# Editing a nanobody against a YwqK family antitoxin

The target is a toxin-antitoxin system YwqK family antitoxin from Campylobacterales.

Target sequence: MLKKIVNVAMVLSVCLSIGYAKPLKECKSERDRLNGCVEQRYYDDDRRKLQVETPYKNGKINGVKKVYYESGQLSRETLFENGKANGIMKEYYESGQLSRETLFENGKTNGVVKSYYKSGQLEEEVTYENDKVNGVRKEYYESGKLKKEILYEYDRTITRKEYDESGKLIKSQQNK

Starting nanobody, numbered sequentially along the chain: EVQLVESGGGLVQAGGSLRLSCVASGITISNSYMAWYRQPPGNERDWVATILGGFPFYADSVKGRFTVSRDNAKNTLYLQMNSLEPEDTATYYCWDFQSEIWGQGTLVTVSS

Folding the sequences together gives this model.
Amino acid sequence: MLKKIVNVAMVLSVCLSIGYAKPLKECKSERDRLNGCVEQRYYDDDRRKLQVETPYKNGKINGVKKVYYESGQLSRETLFENGKANGIMKEYYESGQLSRETLFENGKTNGVVKSYYKSGQLEEEVTYENDKVNGVRKEYYESGKLKKEILYEYDRTITRKEYDESGKLIKSQQNK
Amino acid sequence: EVQLVESGGGLVQAGGSLRLSCVASGITISNSYMAWYRQPPGNERDWVATILGGFPFYADSVKGRFTVSRDNAKNTLYLQMNSLEPEDTATYYCWDFQSEIWGQGTLVTVSS
Repeated sequence: MLKKIVNVAMVLSVCLSIGYAKPLKECKSERDRLNGCVEQRYYDDDRRKLQVETPYKNGKINGVKKVYYESGQLSRETLFENGKANGIMKEYYESGQLSRETLFENGKTNGVVKSYYKSGQLEEEVTYENDKVNGVRKEYYESGKLKKEILYEYDRTITRKEYDESGKLIKSQQNK
Repeated sequence: EVQLVESGGGLVQAGGSLRLSCVASGITISNSYMAWYRQPPGNERDWVATILGGFPFYADSVKGRFTVSRDNAKNTLYLQMNSLEPEDTATYYCWDFQSEIWGQGTLVTVSS
């Protein structure tokens, strides 16, 4: 119990604490990947438009991997540990607004995935357990009103309720 | 090595349908985080749909019209596109999260 709470807090803390405390050199060899380096991929041959920045340590992806739009705006950042996504992945619209948050645990989706409209309003929440939807999925109109509420057991739909924008129930299903 | 090959694009009238395919090799798609993106002519690449842990997510502009699915036996990701509009005209790309590999793309042209 306490370890899971600490893990969530550590994921947030790790993102803040590992954010560029030491500059990493560009990867040029396997020895560099063992000792710590950053691999960079560019949109262009002249290397003026950074596309992907992948940190390595001990020969594996380790640290915050960043992906950029061609405009230079951050598109995605993902915390990796020992070659696996293990922490929060954040995705952004090109405007810079957060579009989705996904919690990975040892390479698998495990927790609530939140998606947002470009306005910043919450669009959808989906609860995952080890890459399977397990728990409640909620979708919202951009107004913030509930649009859908769906209960799952390991990717199986158990109940489904859908509402119109006035809040009126328009669909209700229960599966065995 | 991971390889993604898109197909199924073409010219279609507004209101029509197309199904895009993305055949993967070097990766097993059944548990993969994969997505469809599109790049309209002269514009930036836009997110269309994601399949994450087997569950789909959609951009607001395509909800209710597009469906992402997969056939694990064929290691193929699909994008079913219905009620197509001229604004859906773009090159469509399949993308894999883990490898960061893009396919070459397949062009969809929707005429009015």

All structures and binding outcomes here are computer predictions, not measurements.

## Gly54Ser

Q: What does Gly54Ser do in the binder's CDR2 loop?

A: It is expected to enhance affinity and becomes the baseline for further edits. Glycine only grazes target Asp131, whereas serine hydrogen-bonds to target Asp155. Giving that carboxylate a hydroxyl partner probably explains the gain.

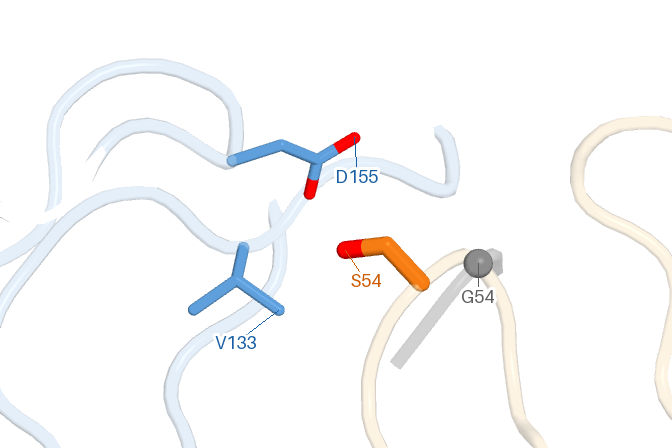
Gly54Ser, with the old residue in gray, the new one in orange, and target Val133 and Asp155 in blue. Here and below, any dashes link polar atoms that lie close in one sampled model; only those that persist from model to model count as bonds in the text.

## Leu52Ile/Phe55Met

Q: How does the CDR2 pair Leu52Ile/Phe55Met fare?

A: It scores above the baseline, and both edits are kept. Ile52 preserves leucine's packing and backbone hydrogen bond with target Tyr128 and adds target Thr109. Met55 lies against target Val126, Val133 and Arg137, as phenylalanine does, and also reaches Tyr152. Binder Tyr33 gains contact with target Thr102 and Phe104. Broader packing may be the reason, but neither edit can be credited alone.

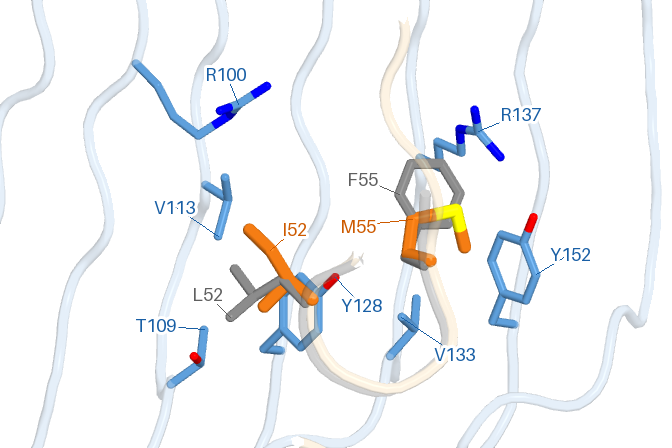
Leu52Ile/Phe55Met with target residues including Thr109, Tyr128, Val133, Arg137 and Tyr152.

## Phe57Trp

Q: What follows from enlarging a CDR2 ring with Phe57Trp?

A: The edit is predicted to be tolerated without benefit, so the baseline stands. Phenylalanine rests against target Arg100, Val113, Glu124 and Val126. Tryptophan covers much the same patch, adding Tyr128 and a hydrogen bond to Glu124, while binder Tyr33 gains one to target Arg100. The contacts do not explain why this brings no advantage.

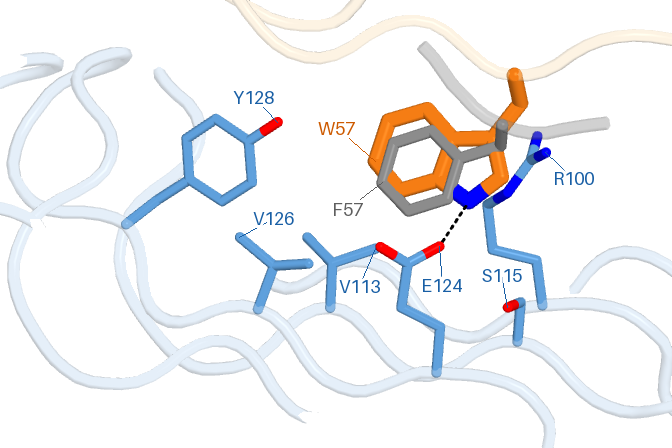
Phe57Trp among target Arg100, Val113, Glu124, Val126 and Tyr128.

## Phe57Tyr

Q: What about adding a hydroxyl to that ring with Phe57Tyr?

A: Predicted affinity is about the same, and Phe57 stays. Tyrosine keeps the contact with target Arg100 but gives up Val113, Glu124 and Val126. An aromatic face against the arginine may matter more than the surrounding packing.

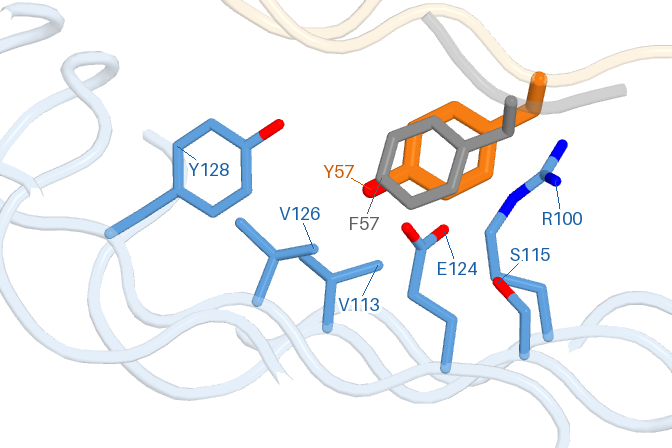
Phe57Tyr shown with target Arg100, Val113, Glu124 and Val126.

## Met55His

Q: How does Met55His, also in CDR2, compare with the baseline?

A: This variant is expected to be a stronger binder and is carried forward. Histidine keeps methionine's contacts with target Val126 and Arg137, leaves Val133 and Tyr152, and both touches and hydrogen-bonds to Glu124. A polar ring seems to suit this partly charged surface better than a flexible, nonpolar chain.

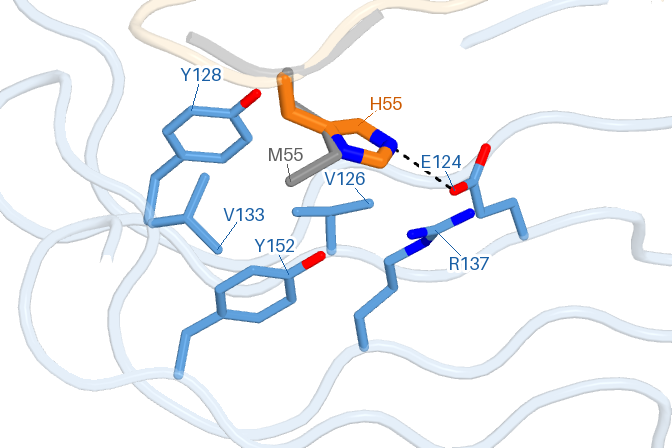
Met55His with target Glu124, Val126, Val133, Arg137 and Tyr152.

## Glu100Thr

Q: What happens with Glu100Thr in the binder's CDR3?

A: It is expected to reduce affinity greatly and is dropped. Glutamate lies against target Lys65 and forms a salt bridge with it. The short, neutral threonine hardly reaches that lysine, so the missing charge pair is the likely cause.

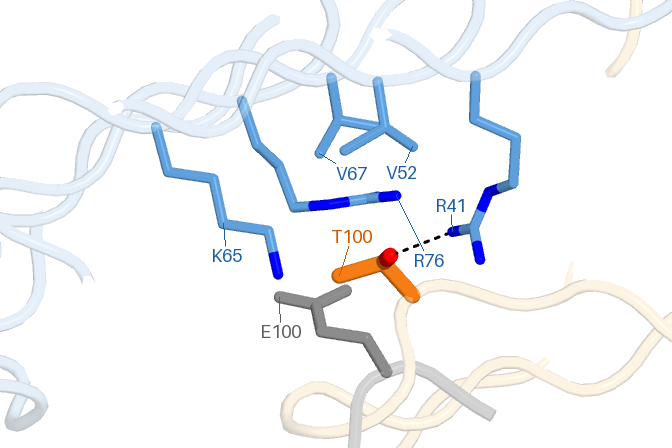
Glu100Thr with target residues including Arg41, Lys65 and Arg76.

## Ile52Leu/Ser54Gly

Q: What is the effect of Ile52Leu/Ser54Gly, which restores two starting CDR2 residues?

A: The variant scores below the baseline, so Ile52 and Ser54 remain. Leucine holds on to target Tyr128 but trades Thr109 for Val113, and glycine loses the hydrogen bond to target Asp155. Elsewhere, binder Glu100 gains a backbone hydrogen bond to target Arg41, and binder Phe97 loses target Ala85. The result fits the earlier benefit of serine alone, though it leaves the share of position 52 unresolved.

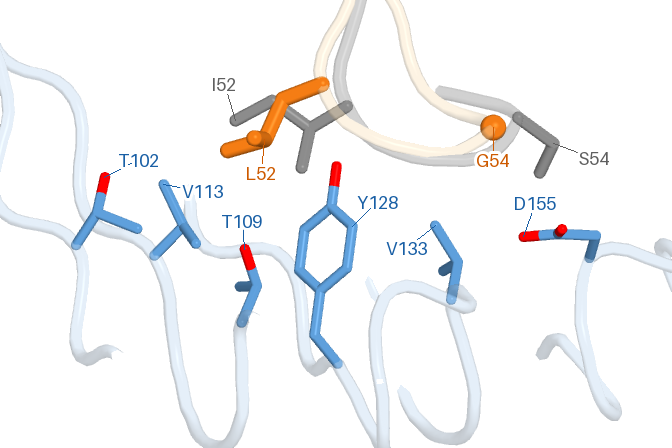
Ile52Leu/Ser54Gly alongside target Thr109, Val113, Tyr128 and Asp155.

## Tyr33Gln

Q: How does the design respond to Tyr33Gln in CDR1?

A: It is expected to be a weaker binder, and tyrosine is retained. The tyrosine sits against target Met89, Thr102 and Phe104 and hydrogen-bonds to Glu91. Glutamine only skims this area. Although its amide can form hydrogen bonds, it apparently lacks the ring's breadth and reach.

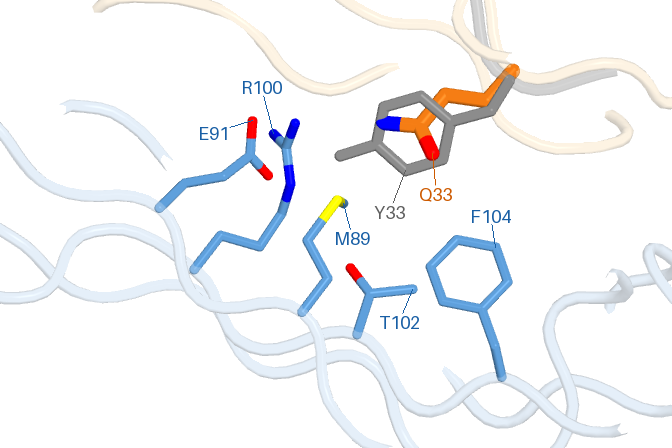
Tyr33Gln facing target Met89, Glu91, Arg100, Thr102 and Phe104.

## Glu100Asp

Q: What does shortening the CDR3 acid with Glu100Asp do?

A: The edit is predicted to be advantageous and joins the baseline. Aspartate keeps the salt bridge to target Lys65 without glutamate's packing against it. The contacts alone do not explain the gain, though a shorter side chain may give up less freedom of motion on pairing.

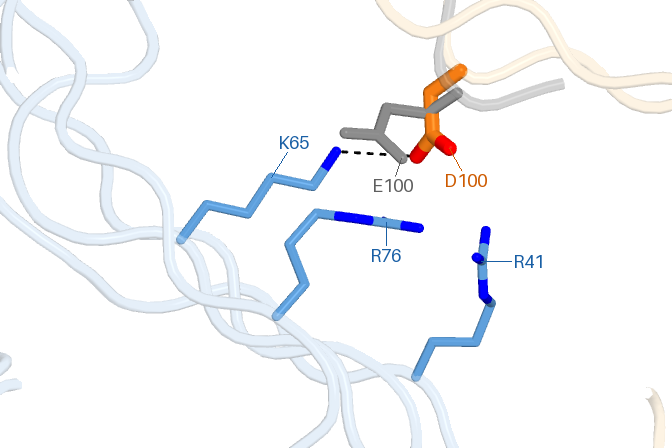
Glu100Asp near target Arg41, Lys65 and Arg76.

## Phe57Trp with His55 and Asp100

Q: How does Phe57Trp fare now that the binder carries His55 and Asp100?

A: It again scores about level with the baseline and is not adopted. Tryptophan keeps phenylalanine's packing with target Arg100, Val113 and Val126, adds Tyr128, and hydrogen-bonds to Ser115 and Glu124. Binder Asn31 now meets target Asp131 and Lys132, and binder Asp60 is no longer near the like-charged target Glu123. A richer set of contacts need not mean stronger predicted binding.

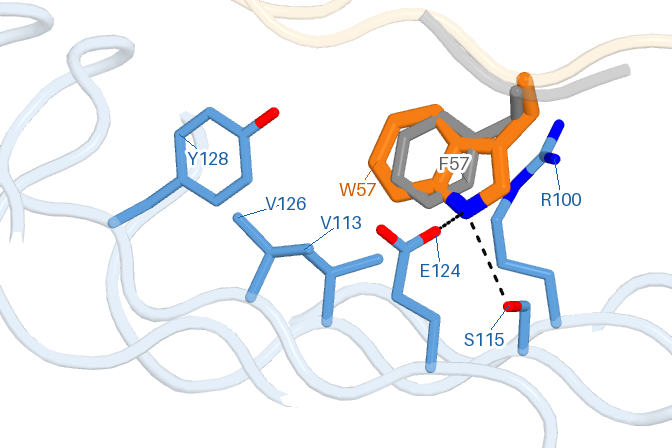
Phe57Trp with target Arg100, Val113, Ser115, Glu124, Val126 and Tyr128.

## Asp100Ser

Q: What comes of placing a small hydroxyl side chain in CDR3 with Asp100Ser?

A: The edit is predicted to be severely damaging, so aspartate stays. Serine hydrogen-bonds to target Lys65, but this neutral link appears to be a poor substitute for the salt bridge. Binder Tyr33 also loses its hydrogen bond to target Arg100, while binder Glu44 is no longer close to target Glu70.

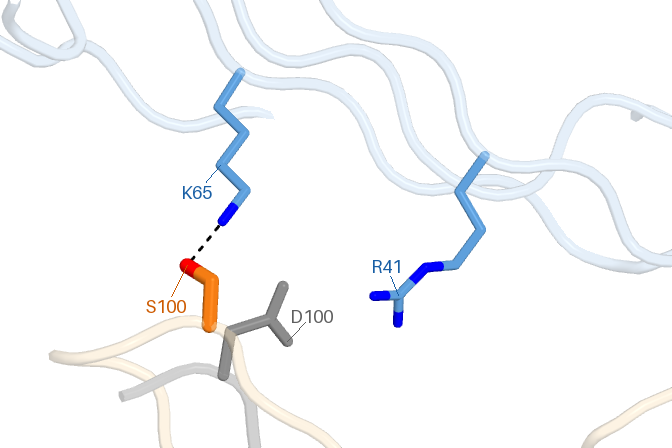
Asp100Ser beside target Arg41 and Lys65.

## Phe57Leu

Q: Where does Phe57Leu, an aromatic-to-aliphatic swap in CDR2, leave the design?

A: It scores far below the baseline and is discarded. Leucine touches target Arg100 but loses Val113, Ser115 and Val126, and binder Thr50 loses its packing and hydrogen bond with that arginine. Tyrosine at position 57 also touches only Arg100, yet is tolerated in an earlier baseline. The ring itself may therefore be what counts, perhaps by holding the arginine's flat guanidinium group in place.

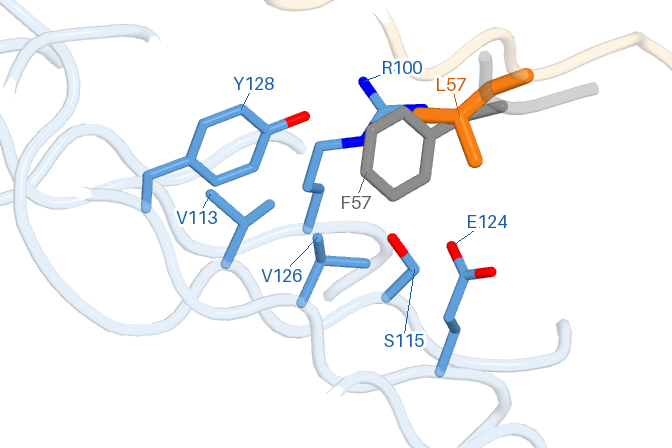
Phe57Leu with target Arg100, Val113, Ser115 and Val126.

## Tyr33Glu/Thr50Asn

Q: What does Tyr33Glu/Thr50Asn, spanning CDR1 and CDR2, do?

A: The pair is expected to reduce affinity sharply, and neither edit is kept. Glu33 forms salt bridges with target Arg76 and Arg100, but forfeits tyrosine's packing and puts a negative charge near target Glu91. Asn50 hydrogen-bonds to target Arg100 without threonine's packing. Binder Tyr37 loses its hydrogen bond to target Arg76, and binder Phe57 parts from target Ser115 and Val126. Lost packing and repulsion plausibly outweigh the new charge pairs, though the edits cannot be judged separately.

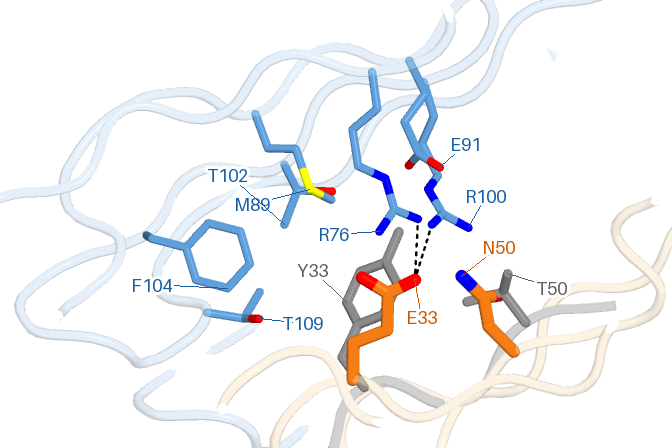
Tyr33Glu/Thr50Asn among target Arg76, Met89, Glu91, Arg100 and Phe104.

## Asp100Asn

Q: What if the CDR3 acid becomes an amide through Asp100Asn?

A: This variant is expected to be a much weaker binder, and the baseline holds. Asparagine is nearly the size of aspartate, yet the salt bridge to target Lys65 gives way to a glancing contact. Together with the threonine and serine variants, this points to a need for negative charge.

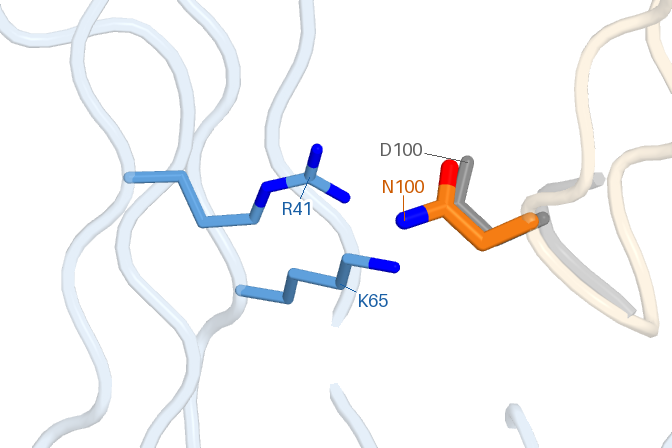
Asp100Asn next to target Arg41 and Lys65.

## Thr50Asn/Phe97Ile

Q: How does Thr50Asn/Phe97Ile, spanning CDR2 and CDR3, perform?

A: It is predicted to be highly damaging and is set aside. Phe97 covers target Thr78, Ala85, Met89 and Phe104, whereas isoleucine reaches only Phe104. Asn50 loses threonine's hydrogen bond and packing with target Arg100. Binder Phe57 also loses target Ser115 and Val126, while binder Asp60 is no longer near target Glu123. Uncovering a mostly nonpolar patch probably contributes, but neither edit is tested alone.

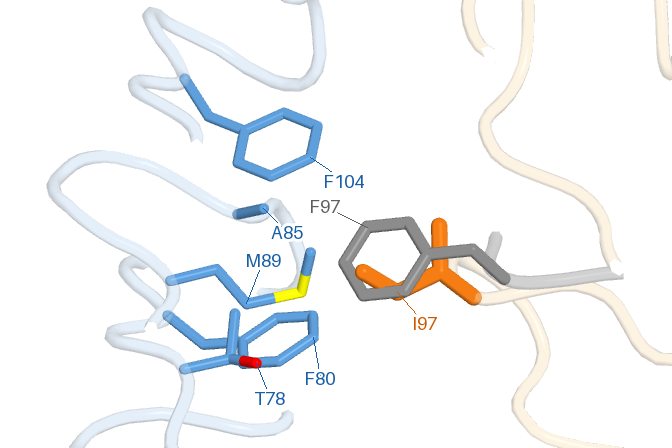
Phe97Ile with target Thr78, Phe80, Ala85, Met89 and Phe104.

## The final design: Leu52Ile/Gly54Ser/Phe55His/Glu100Asp

The best design overall has a confidently modelled interface and is expected to be a much stronger binder than the starting nanobody.

Final sequence: EVQLVESGGGLVQAGGSLRLSCVASGITISNSYMAWYRQPPGNERDWVATIIGSHPFYADSVKGRFTVSRDNAKNTLYLQMNSLEPEDTATYYCWDFQSDIWGQGTLVTVSS

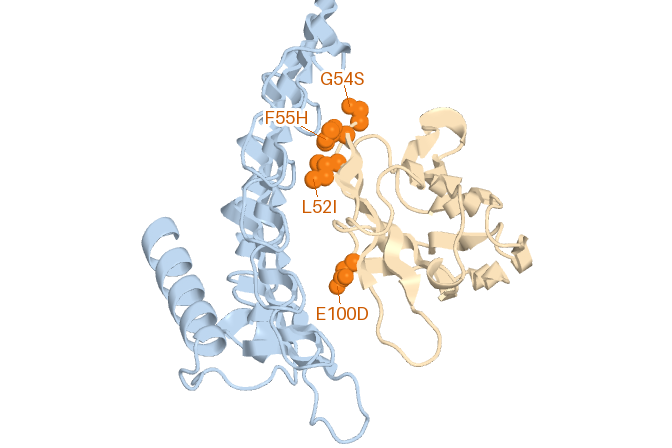
The final complex, with the target in pale blue, the binder in pale orange and the side chains that differ from the start as orange spheres.

## What this target wants from a binder

The predictions favor aromatic side chains against the target's strands. Binder Tyr33 and Phe97 cover the patch around target Met89 and Phe104, with Tyr33 also hydrogen-bonding to target Glu91 and Arg100. At binder position 57, phenylalanine, tyrosine and tryptophan serve about equally against that arginine.

They also favor well-matched polar groups on the binder: an acid at 100, preferably aspartate, for target Lys65, serine at 54 for target Asp155, and histidine at 55 for target Glu124. Binder Ile52 against target Tyr128 and binder Thr50 against target Arg100 belong to the best design, although, like Phe97, they are never tested singly.

The predictions argue against neutral residues at binder position 100, against removing the rings at 33 and 57 and probably 97, and against assuming that an added hydrogen bond or salt bridge is always a gain.